Designing an antibody against a Stentor ubiquitin-like domain

The antibody covers a surface of helices and loops, where exposed hydrophobic side chains lie beside a polar stretch rich in amides. That surface belongs to a ubiquitin-like domain-containing protein from Stentor coeruleus. Every structure and binding verdict here comes from computation rather than experiment.

Target sequence: MEIRIQPSEYFMSDPFTISVPYTETLENTFYTITLTLNNYQVKEMNLFYKGRKLGPMNAKLNTFGLSDGETVELRKASSSCCVLI

Starting antibody Fv, the first running best: VH: DVQLQESGPSLVKPSQTLSLTCSVTGDSLDVPYLSWIRKFPGNRLEYMGYVFFNGETGYNPSLKSRISITRDTSKNQYYLDLNSVTTEDTATYYCANNPPIYWGQGTLVTVSA VL: DIVLTQSPATLSVTPGNSVSLSCRASQSIKKYLHWYQQKSHESPRLLIKAASQSMSGIPSRFSGSGSGTDFTLSINSVETEDFGMYFCQQGKTKLLTFGGGTKLEIK

Folding the sequences together gives this model.
């Protein structure tokens, strides 16, 4: 299954496609995204589909109505928990 | 937050295999890659290689015949094996996530007869 | 193979003055250049990622600029806590590379 990733300007990347199993988890989908965006951590990332934030991390992509060729938006996650580091 | 800790011998003889362990605790979502990086006595850093969450590895070409990076997902542990060491492999060895933000404290390994 | 060349190798500065550290890549790495600080007996600390993106908790006196092959780390009004080693690192490839480092020391 191919999914088109539309990154926000924070990630400094053009849109790209990832190939994931039909039953892939959201967590492993983020890990696959880091293969292209290897300068960013998963905790900086949220995925949105049709304006809704995807979650929880153990959910399968097909439970969100995602199928081959769909576009999801990659947005910067809040990092307030990491300010003190 | 993620904590990384290197462990293993501090002294290895030439021609032997250097074996190190990286133990990962805390939020595993920050460690899709585990990397090994070393710092030589002259303060030069060298990226050694990585293992990805799906078991895929990548190795520095200068080390590719001697290096192995493996993992045990049940223990949250990662391993570096460097074969046929020489005194030129004397360095402080780090494990880190990718991008390298969380680093272990480092372990000095001396290769000496 | 992407080679990163840092200059100068050593930079002596009086606290309160400003400095710039240079990193050059052997080929274009776009903005995939990161800056680390390493003080004695510490692990490296990421200061700036993607050429100009400051990490959380990094003092505002640190800033990064550049793209392609030429990159600069600027430190405005150097403080005594800033002395140590500075490394650049390219993240364009999965196999990362580091520059040779710049030692920032008291003049």
């Amino acid at each position: 299954m191919e999914i088109r990733i539309q990154p926000s300007e924070y990630f400094m990347s053009d849109p790209f496609t990832i190939s994931v199993p039909y039953t892939e988890t959201l967590e492993n989908t983020f890990y696959t995204i880091t293969l292209t965006l290897n300068n960013y951590q998963v905790k900086e990332m949220n995925l949105f589909y049709k304006g809704r934030k995807l979650g929880p991390m153990n959910a399968k992509l097909n439970t969100f109505g995602l199928s081959d060729g769909e576009t999801v938006e990659l947005r910067k996650a809040s990092s307030s928990c990491c300010v003190l580091i | 937050d993620v904590q990384l800790q290197e462990s293993g011998p501090s002294l290895v003889k030439p021609s032997q295999t250097l074996s190190l362990t990286c133990s990962v605790t805390g939020d595993s979502l920050d460690v899709p890659y585990l990397s090994w990086i070393r710092k030589f006595p002259g303060n030069r850093l060298e990226y050694m290689g990585y293992v990805f969450f799906n078991g895929e590895t990548g190795y520095n070409p200068s080390l590719k015949s001697r290096i192995s990076i493996t993992r045990d997902t049940s223990k949250n542990q990662y391993y570096l094996d460097l074969n046929s060491v020489t005194t030129e492999d004397t360095a402080t060895y780090y494990c880190a996530n990718n991008p390298p933000i969380y680093w272990g404290q480092g372990t000095l390994v001396t290769v000496s007869a | 193979d992407i080679v990163l060349t840092q200059s100068p190798a050593t930079l002596s500065v009086t606290p309160g003055n400003s400095v710039s550290l240079s990193c050059r890549a052997s080929q274009s790495i776009k903005k995939y250049l990161h800056w680390y600080q390493q003080k004695s007996h510490e692990s490296p600390r990421l200061l700036i990622k993607a050429a100009s993106q400051s990490m959380s908790g990094i003092p505002s006196r640190f800033s990064g600029s550049g793209s392609g092959t030429d990159f600069t780390l600027s430190i405005n009004s150097v403080e005594t806590e800033d002395f140590g080693m500075y490394f650049c690192q390219q993240g364009k490839t999965k196999l990362l590379t580091f520059g040779g480092g710049t030692k920032l020391e008291i003049k």

Numbering is sequential along each chain, and antibody residues are marked heavy or light.

1. Q: Heavy Y102 hydrogen-bonds to target K43, and light K94 grazes target L35 and N38. Is the heavy Y102I/light K94G variant predicted to hold the target more tightly?

A: Seemingly not; its grip loosens, and both replacements are dropped. No reliable binding arrangement emerges, so the contacts cannot tell us which is responsible.

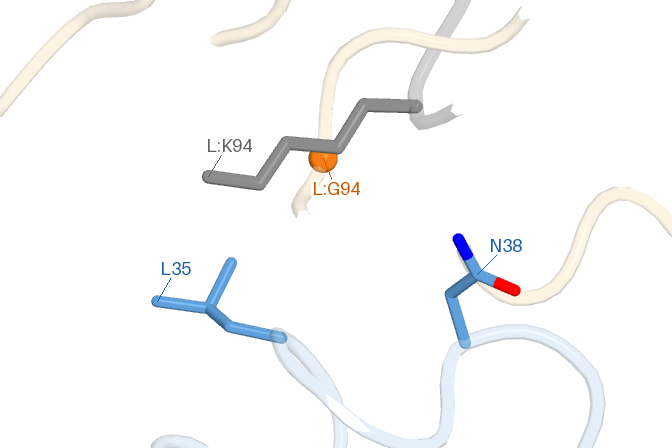
Light K94G near target L35 and N38, with the old side chain gray, the new one orange and the target blue. In every panel, a dashed line is a polar contact in that particular model; some don't hold up in repeat predictions, and the text doesn't count them.

2. Q: Heavy F52 rests against target Y31 and L35, heavy P99 against target N39, Y40 and Q41, while light S52 and S56 make no lasting contact. Does heavy F52Y/P99A with light S52G/S56G weaken or strengthen the modelled grip?

A: Neither; it is essentially unchanged, and the starting design stays. Heavy Y52 keeps only target L35, while heavy A99 keeps target N39 and adds a backbone hydrogen bond with N38. Light K30 gains a salt bridge to target D14, and heavy Y102 loses its hydrogen bond. Gains and losses may cancel.

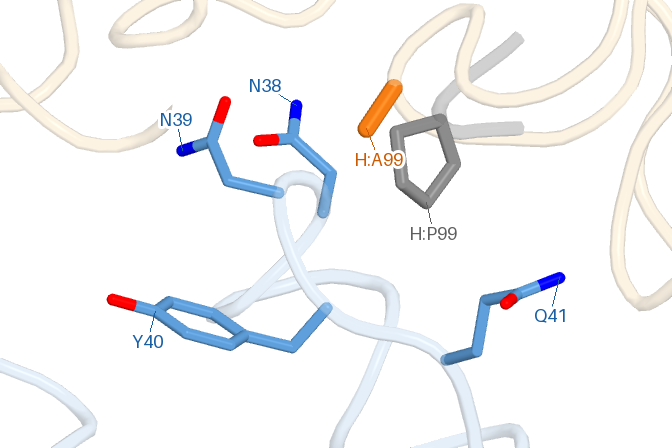
Heavy P99A beside target N38, N39, Y40 and Q41.

3. Q: Heavy F53 lies against target N28 and Y31. What is the net effect of heavy F53G?

A: A large predicted loss in binding, so the phenylalanine stays. The model cannot place this antibody with confidence. Glycine has no side chain, and the ring it replaces probably provides important packing on the target helix.

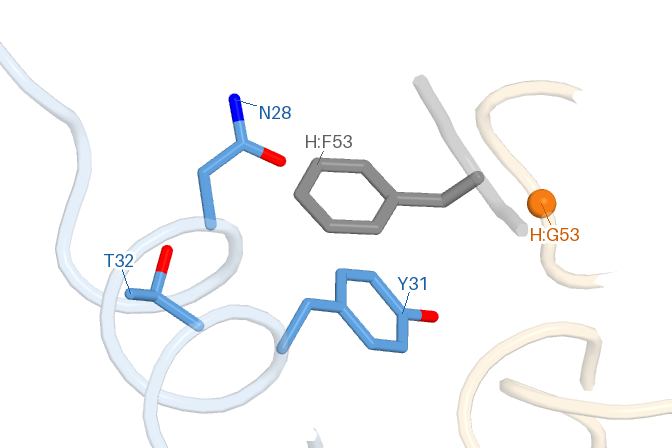
Heavy F53G beside target N28, Y31 and T32.

4. Q: What would you predict for target engagement when heavy Y102H replaces the tyrosine bonded to target K43?

A: Probably no change in modelled engagement, and the running best stands. Histidine only brushes target Q41 and K43, while light Y32 gains a hydrogen bond to the backbone of target M12. The bond to K43 appears dispensable.

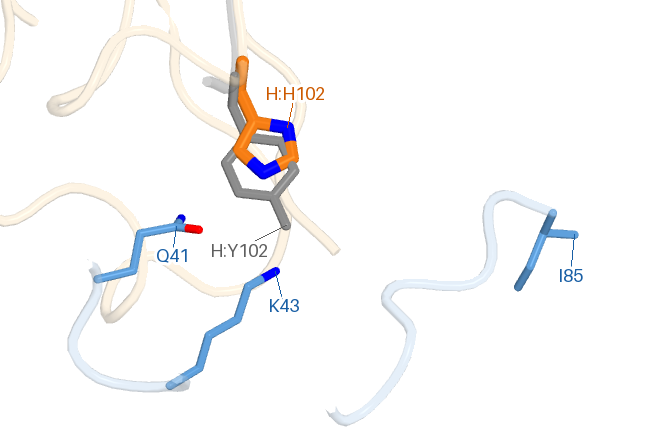
Heavy Y102H with target Q41, K43 and I85.

5. Q: Light K94 sits just within reach of target L35 and N38. Could light K94M boost binding?

A: No, predicted binding stays level, and the replacement is not kept. Methionine settles against target N38, but neither that contact nor the lysine's charge seems to matter much.

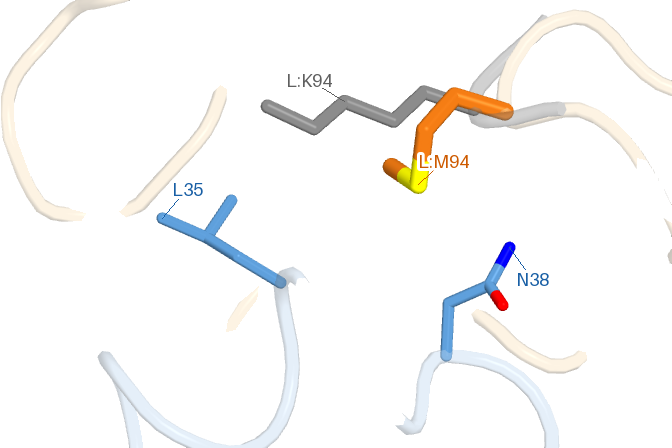
Light K94M near target L35 and N38.

6. Q: Heavy I101 leans on target Q41. Is the heavy I101N variant expected to hold on more tightly?

A: Seemingly yes, and it becomes the running best. Asparagine hydrogen-bonds to target Q41, which isoleucine's side chain cannot do. Heavy N98 and light K49 also gain bonds to the backbone of target Y40 and N39, respectively, though some packing is lost. A small amide probably suits this polar loop better than a hydrocarbon does.

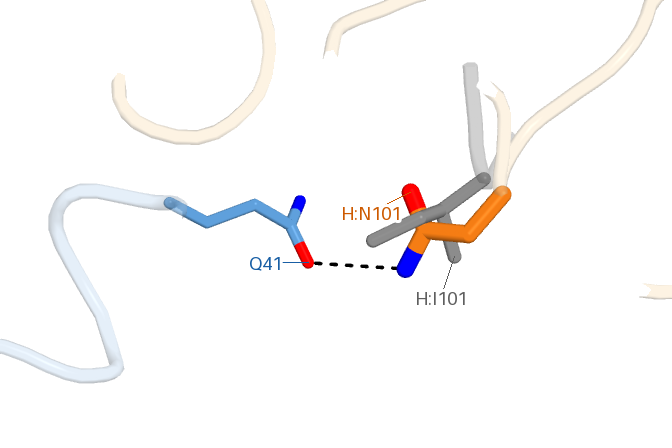
Heavy I101N beside target Q41.

7. Q: Heavy N98 hydrogen-bonds to the backbone of target N38 and Y40, and heavy N101 to target Q41. Does heavy N98Y/N101Q weaken or strengthen the grip?

A: It weakens the predicted grip, so both asparagines stay. Tyrosine merely rests on target N38, and the longer glutamine hardly reaches into contact with Q41. The lost hydrogen bonds probably explain this, though we cannot divide the blame.

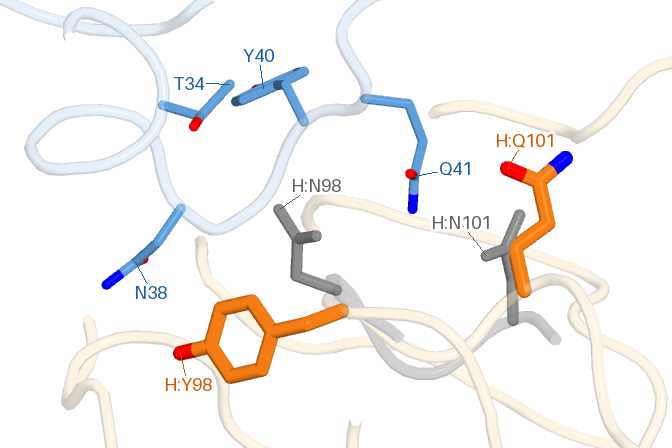
Heavy N98Y/N101Q with target T34, N38, Y40 and Q41.

8. Q: Heavy D30 touches target K43, while heavy Y33 lies against target N38 and bonds to its backbone. What is the net effect of heavy D30L/Y33N?

A: A net loss in computed binding, and the pair is discarded. Leucine still touches target K43, but asparagine only skims target T34 and L35, and heavy N98 and Y102 each lose a hydrogen bond. Removing the ring, the negative charge near a lysine, or both may be costly.

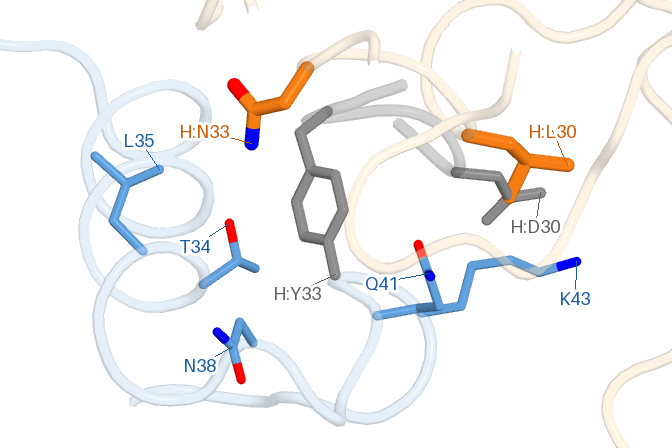
Heavy D30L/Y33N with target T34, L35, N38, Q41 and K43.

9. Q: Heavy P32 contacts target Y31 and T34, and heavy P99 target N39; heavy N101 bonds to target Q41, and light Q53 to the backbone of target Y10. What follows for engagement from heavy P32N/P99Q/N101S with light Q53M?

A: Probably much weaker engagement in the model, so nothing carries forward. No dependable complex forms. Two hydrogen-bonding amides and two prolines change together, leaving the cause unresolved.

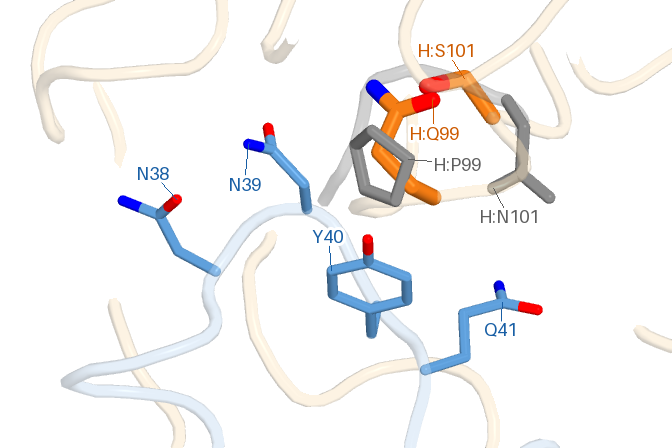
Heavy P99Q/N101S with target N38, N39, Y40 and Q41.

10. Q: Could heavy N98F, which replaces the amide bonded to the backbone of target N38 and Y40, boost binding?

A: No, it likely reduces predicted binding, and is set aside. The antibody's placement becomes uncertain. A phenyl ring cannot supply those hydrogen bonds and may crowd the loop.

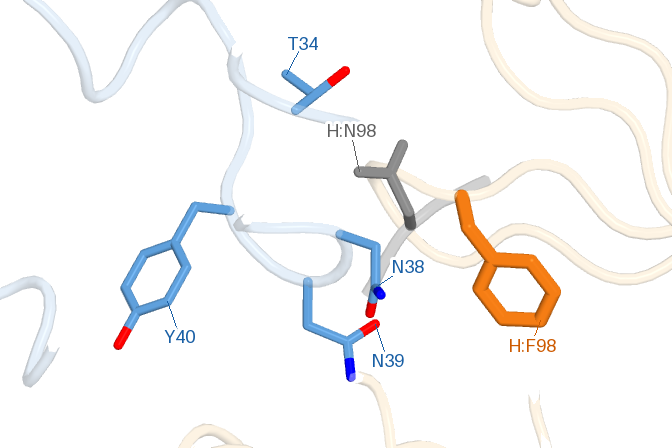
Heavy N98F with target T34, N38, N39 and Y40.

11. Q: Heavy F52 contacts target L35, and light K31 target M12; heavy N98 bonds to target N38 and Y40, and the light G91 backbone to target N39. Does heavy F52L/N98W with light K31S/G91H hold on more tightly?

A: Seemingly not; its predicted grip loosens greatly, and the running best stands. There is no trustworthy structure to inspect. Another ring at heavy 98 is a plausible culprit, but the other replacements may contribute.

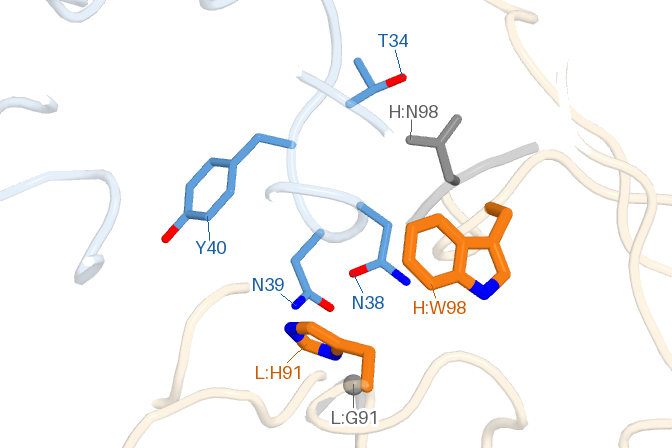
Heavy N98W/light G91H, laid onto the earlier design's pose, with target T34, N38, N39 and Y40.

12. Q: Heavy P32 nestles against target Y31 and T34. Does heavy P32G weaken or strengthen the grip?

A: It weakens the modelled grip, so the running best is unchanged. Glycine scarcely meets target Y31, and heavy L29 loses that contact too. In this setting, proline may help hold its loop against the helix.

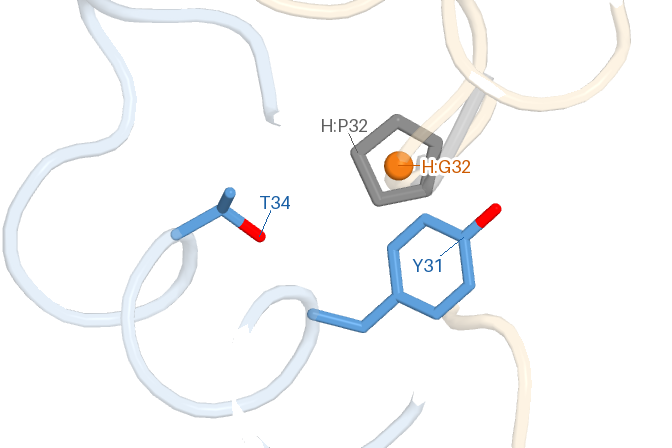
Heavy P32G beside target Y31 and T34.

13. Q: The backbones of heavy S28 and light G91 bond to target Y31 and N39, respectively; heavy P32 touches target Y31 and T34, and heavy F52 target L35. What is the net effect of heavy S28N/P32L/F52N with light G91Y?

A: A large computed loss, and all are dropped. The model finds no convincing fit. Losing a ring or crowding the glycine's site could matter, but neither is tested alone.

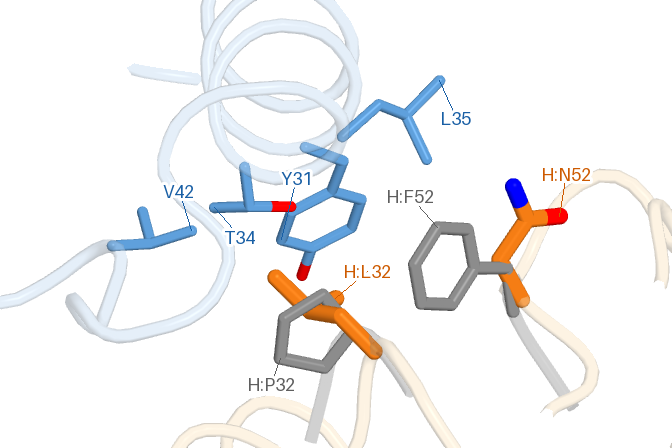
Heavy P32L/F52N with target Y31, T34, L35 and V42.

14. Q: Heavy F53 covers target Y31, T32 and L35, heavy P99 touches target N39, and heavy G58 has no steady partner. Light Y32 bonds to the backbone of target M12. What do you predict for heavy F53Y/G58F/P99A with light Y32Q?

A: Probably much stronger engagement in the model, making this the running best. Heavy Y53 lies against target N28 and Y31 and hydrogen-bonds to E24. Heavy A99 adds a backbone bond to target N39, light Q32 retains the M12 bond, and heavy F58 finds no steady partner. Heavy D27 and D30 form salt bridges with target K43, although heavy N98 and Y102 each lose a bond. Tyrosine's hydroxyl is an appealing explanation, but the credit belongs to the whole set.

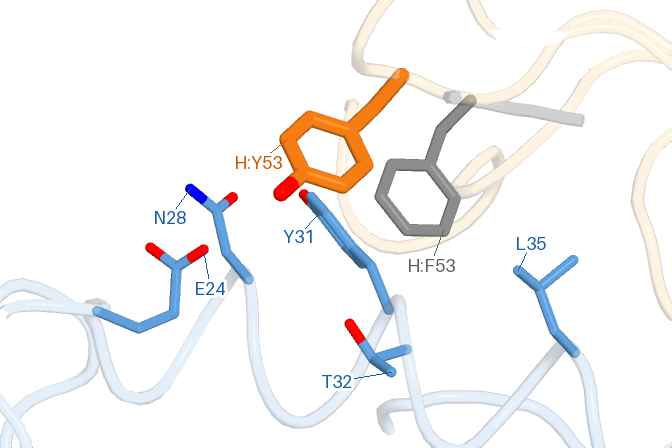
Heavy F53Y with target E24, N28, Y31, T32 and L35.

15. Q: Heavy P32 still rests on target Y31 and T34, while heavy P100 grazes target N39. Could heavy P32G/P100L boost binding?

A: Yes, it likely boosts predicted binding, and becomes the running best. Glycine only brushes target Y31, and leucine makes no lasting contact. Heavy N98 gains packing on target T34 and recovers its bond to N38, while both new salt bridges and the light Q32 bond disappear. Removing the prolines may let the loops settle differently. Since heavy P32G alone hurts in design 12, its effect may depend on the accompanying replacements.

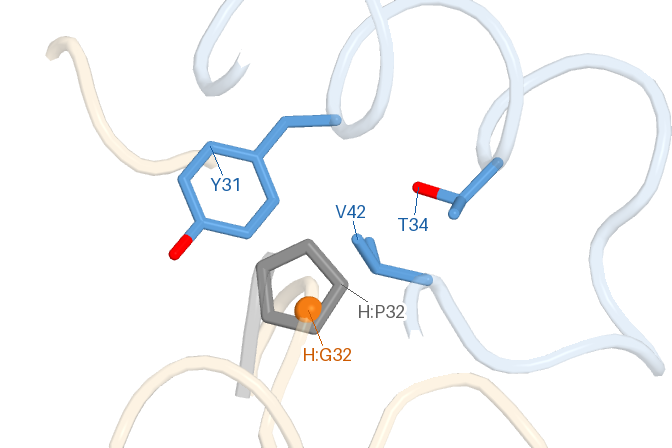
Heavy P32G with target Y31, T34 and V42.

16. Q: Heavy N98 now touches target T34 and bonds to the backbone of N38 and Y40. Does the heavy N98G variant hold on more tightly?

A: Seemingly not; its predicted grip loosens sharply, so asparagine stays. Glycine makes only glancing contact with target N38 and N39. Since both rings and glycine fare worse here, the amide's hydrogen bonds probably matter more than size alone.

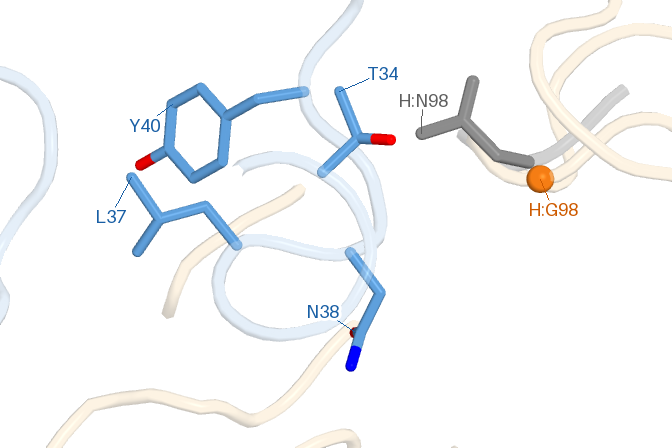
Heavy N98G with target T34, L37, N38 and Y40.

The best overall is design 15, carrying heavy P32G/F53Y/G58F/P99A/P100L/I101N and light Y32Q. Its interface is confidently modelled, and it is predicted to bind far better than the start.

Final sequence: VH: DVQLQESGPSLVKPSQTLSLTCSVTGDSLDVGYLSWIRKFPGNRLEYMGYVFYNGETFYNPSLKSRISITRDTSKNQYYLDLNSVTTEDTATYYCANNALNYWGQGTLVTVSA VL: DIVLTQSPATLSVTPGNSVSLSCRASQSIKKQLHWYQQKSHESPRLLIKAASQSMSGIPSRFSGSGSGTDFTLSINSVETEDFGMYFCQQGKTKLLTFGGGTKLEIK

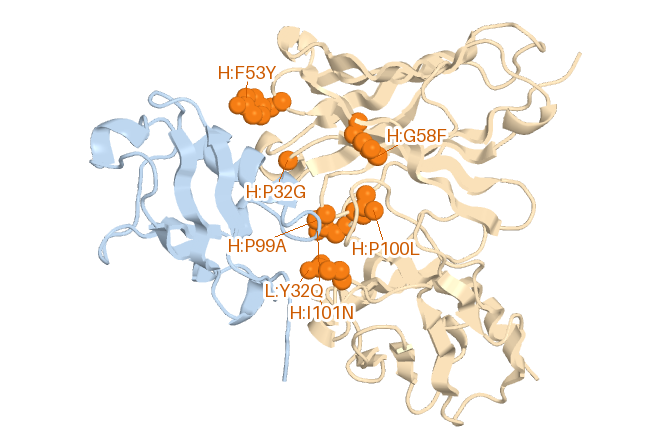
The final complex, with the target pale blue, the binder pale orange and side chains that differ from the start as orange spheres.

What, then, does this target want? At the target loop from N38 to Q41, the predictions favor small amides: asparagine at heavy 98 for the backbone, and at heavy 101 for Q41. Over the target helix bearing Y31 and L35, they favor an aromatic ring at heavy 53, where tyrosine also reaches target E24. The rings at heavy 33 and 52 pack alongside, though their separate contributions are untested.

In the final model, light K49 and K30 pair with target E44 and D14, and light Q53 bonds to target Y10 and Y40. Heavy 102 tolerates histidine, and light 94 methionine. The predictions argue against glycine at heavy 53 or 98, against rings at heavy 98, and against removing heavy P32 without testing the surrounding combination.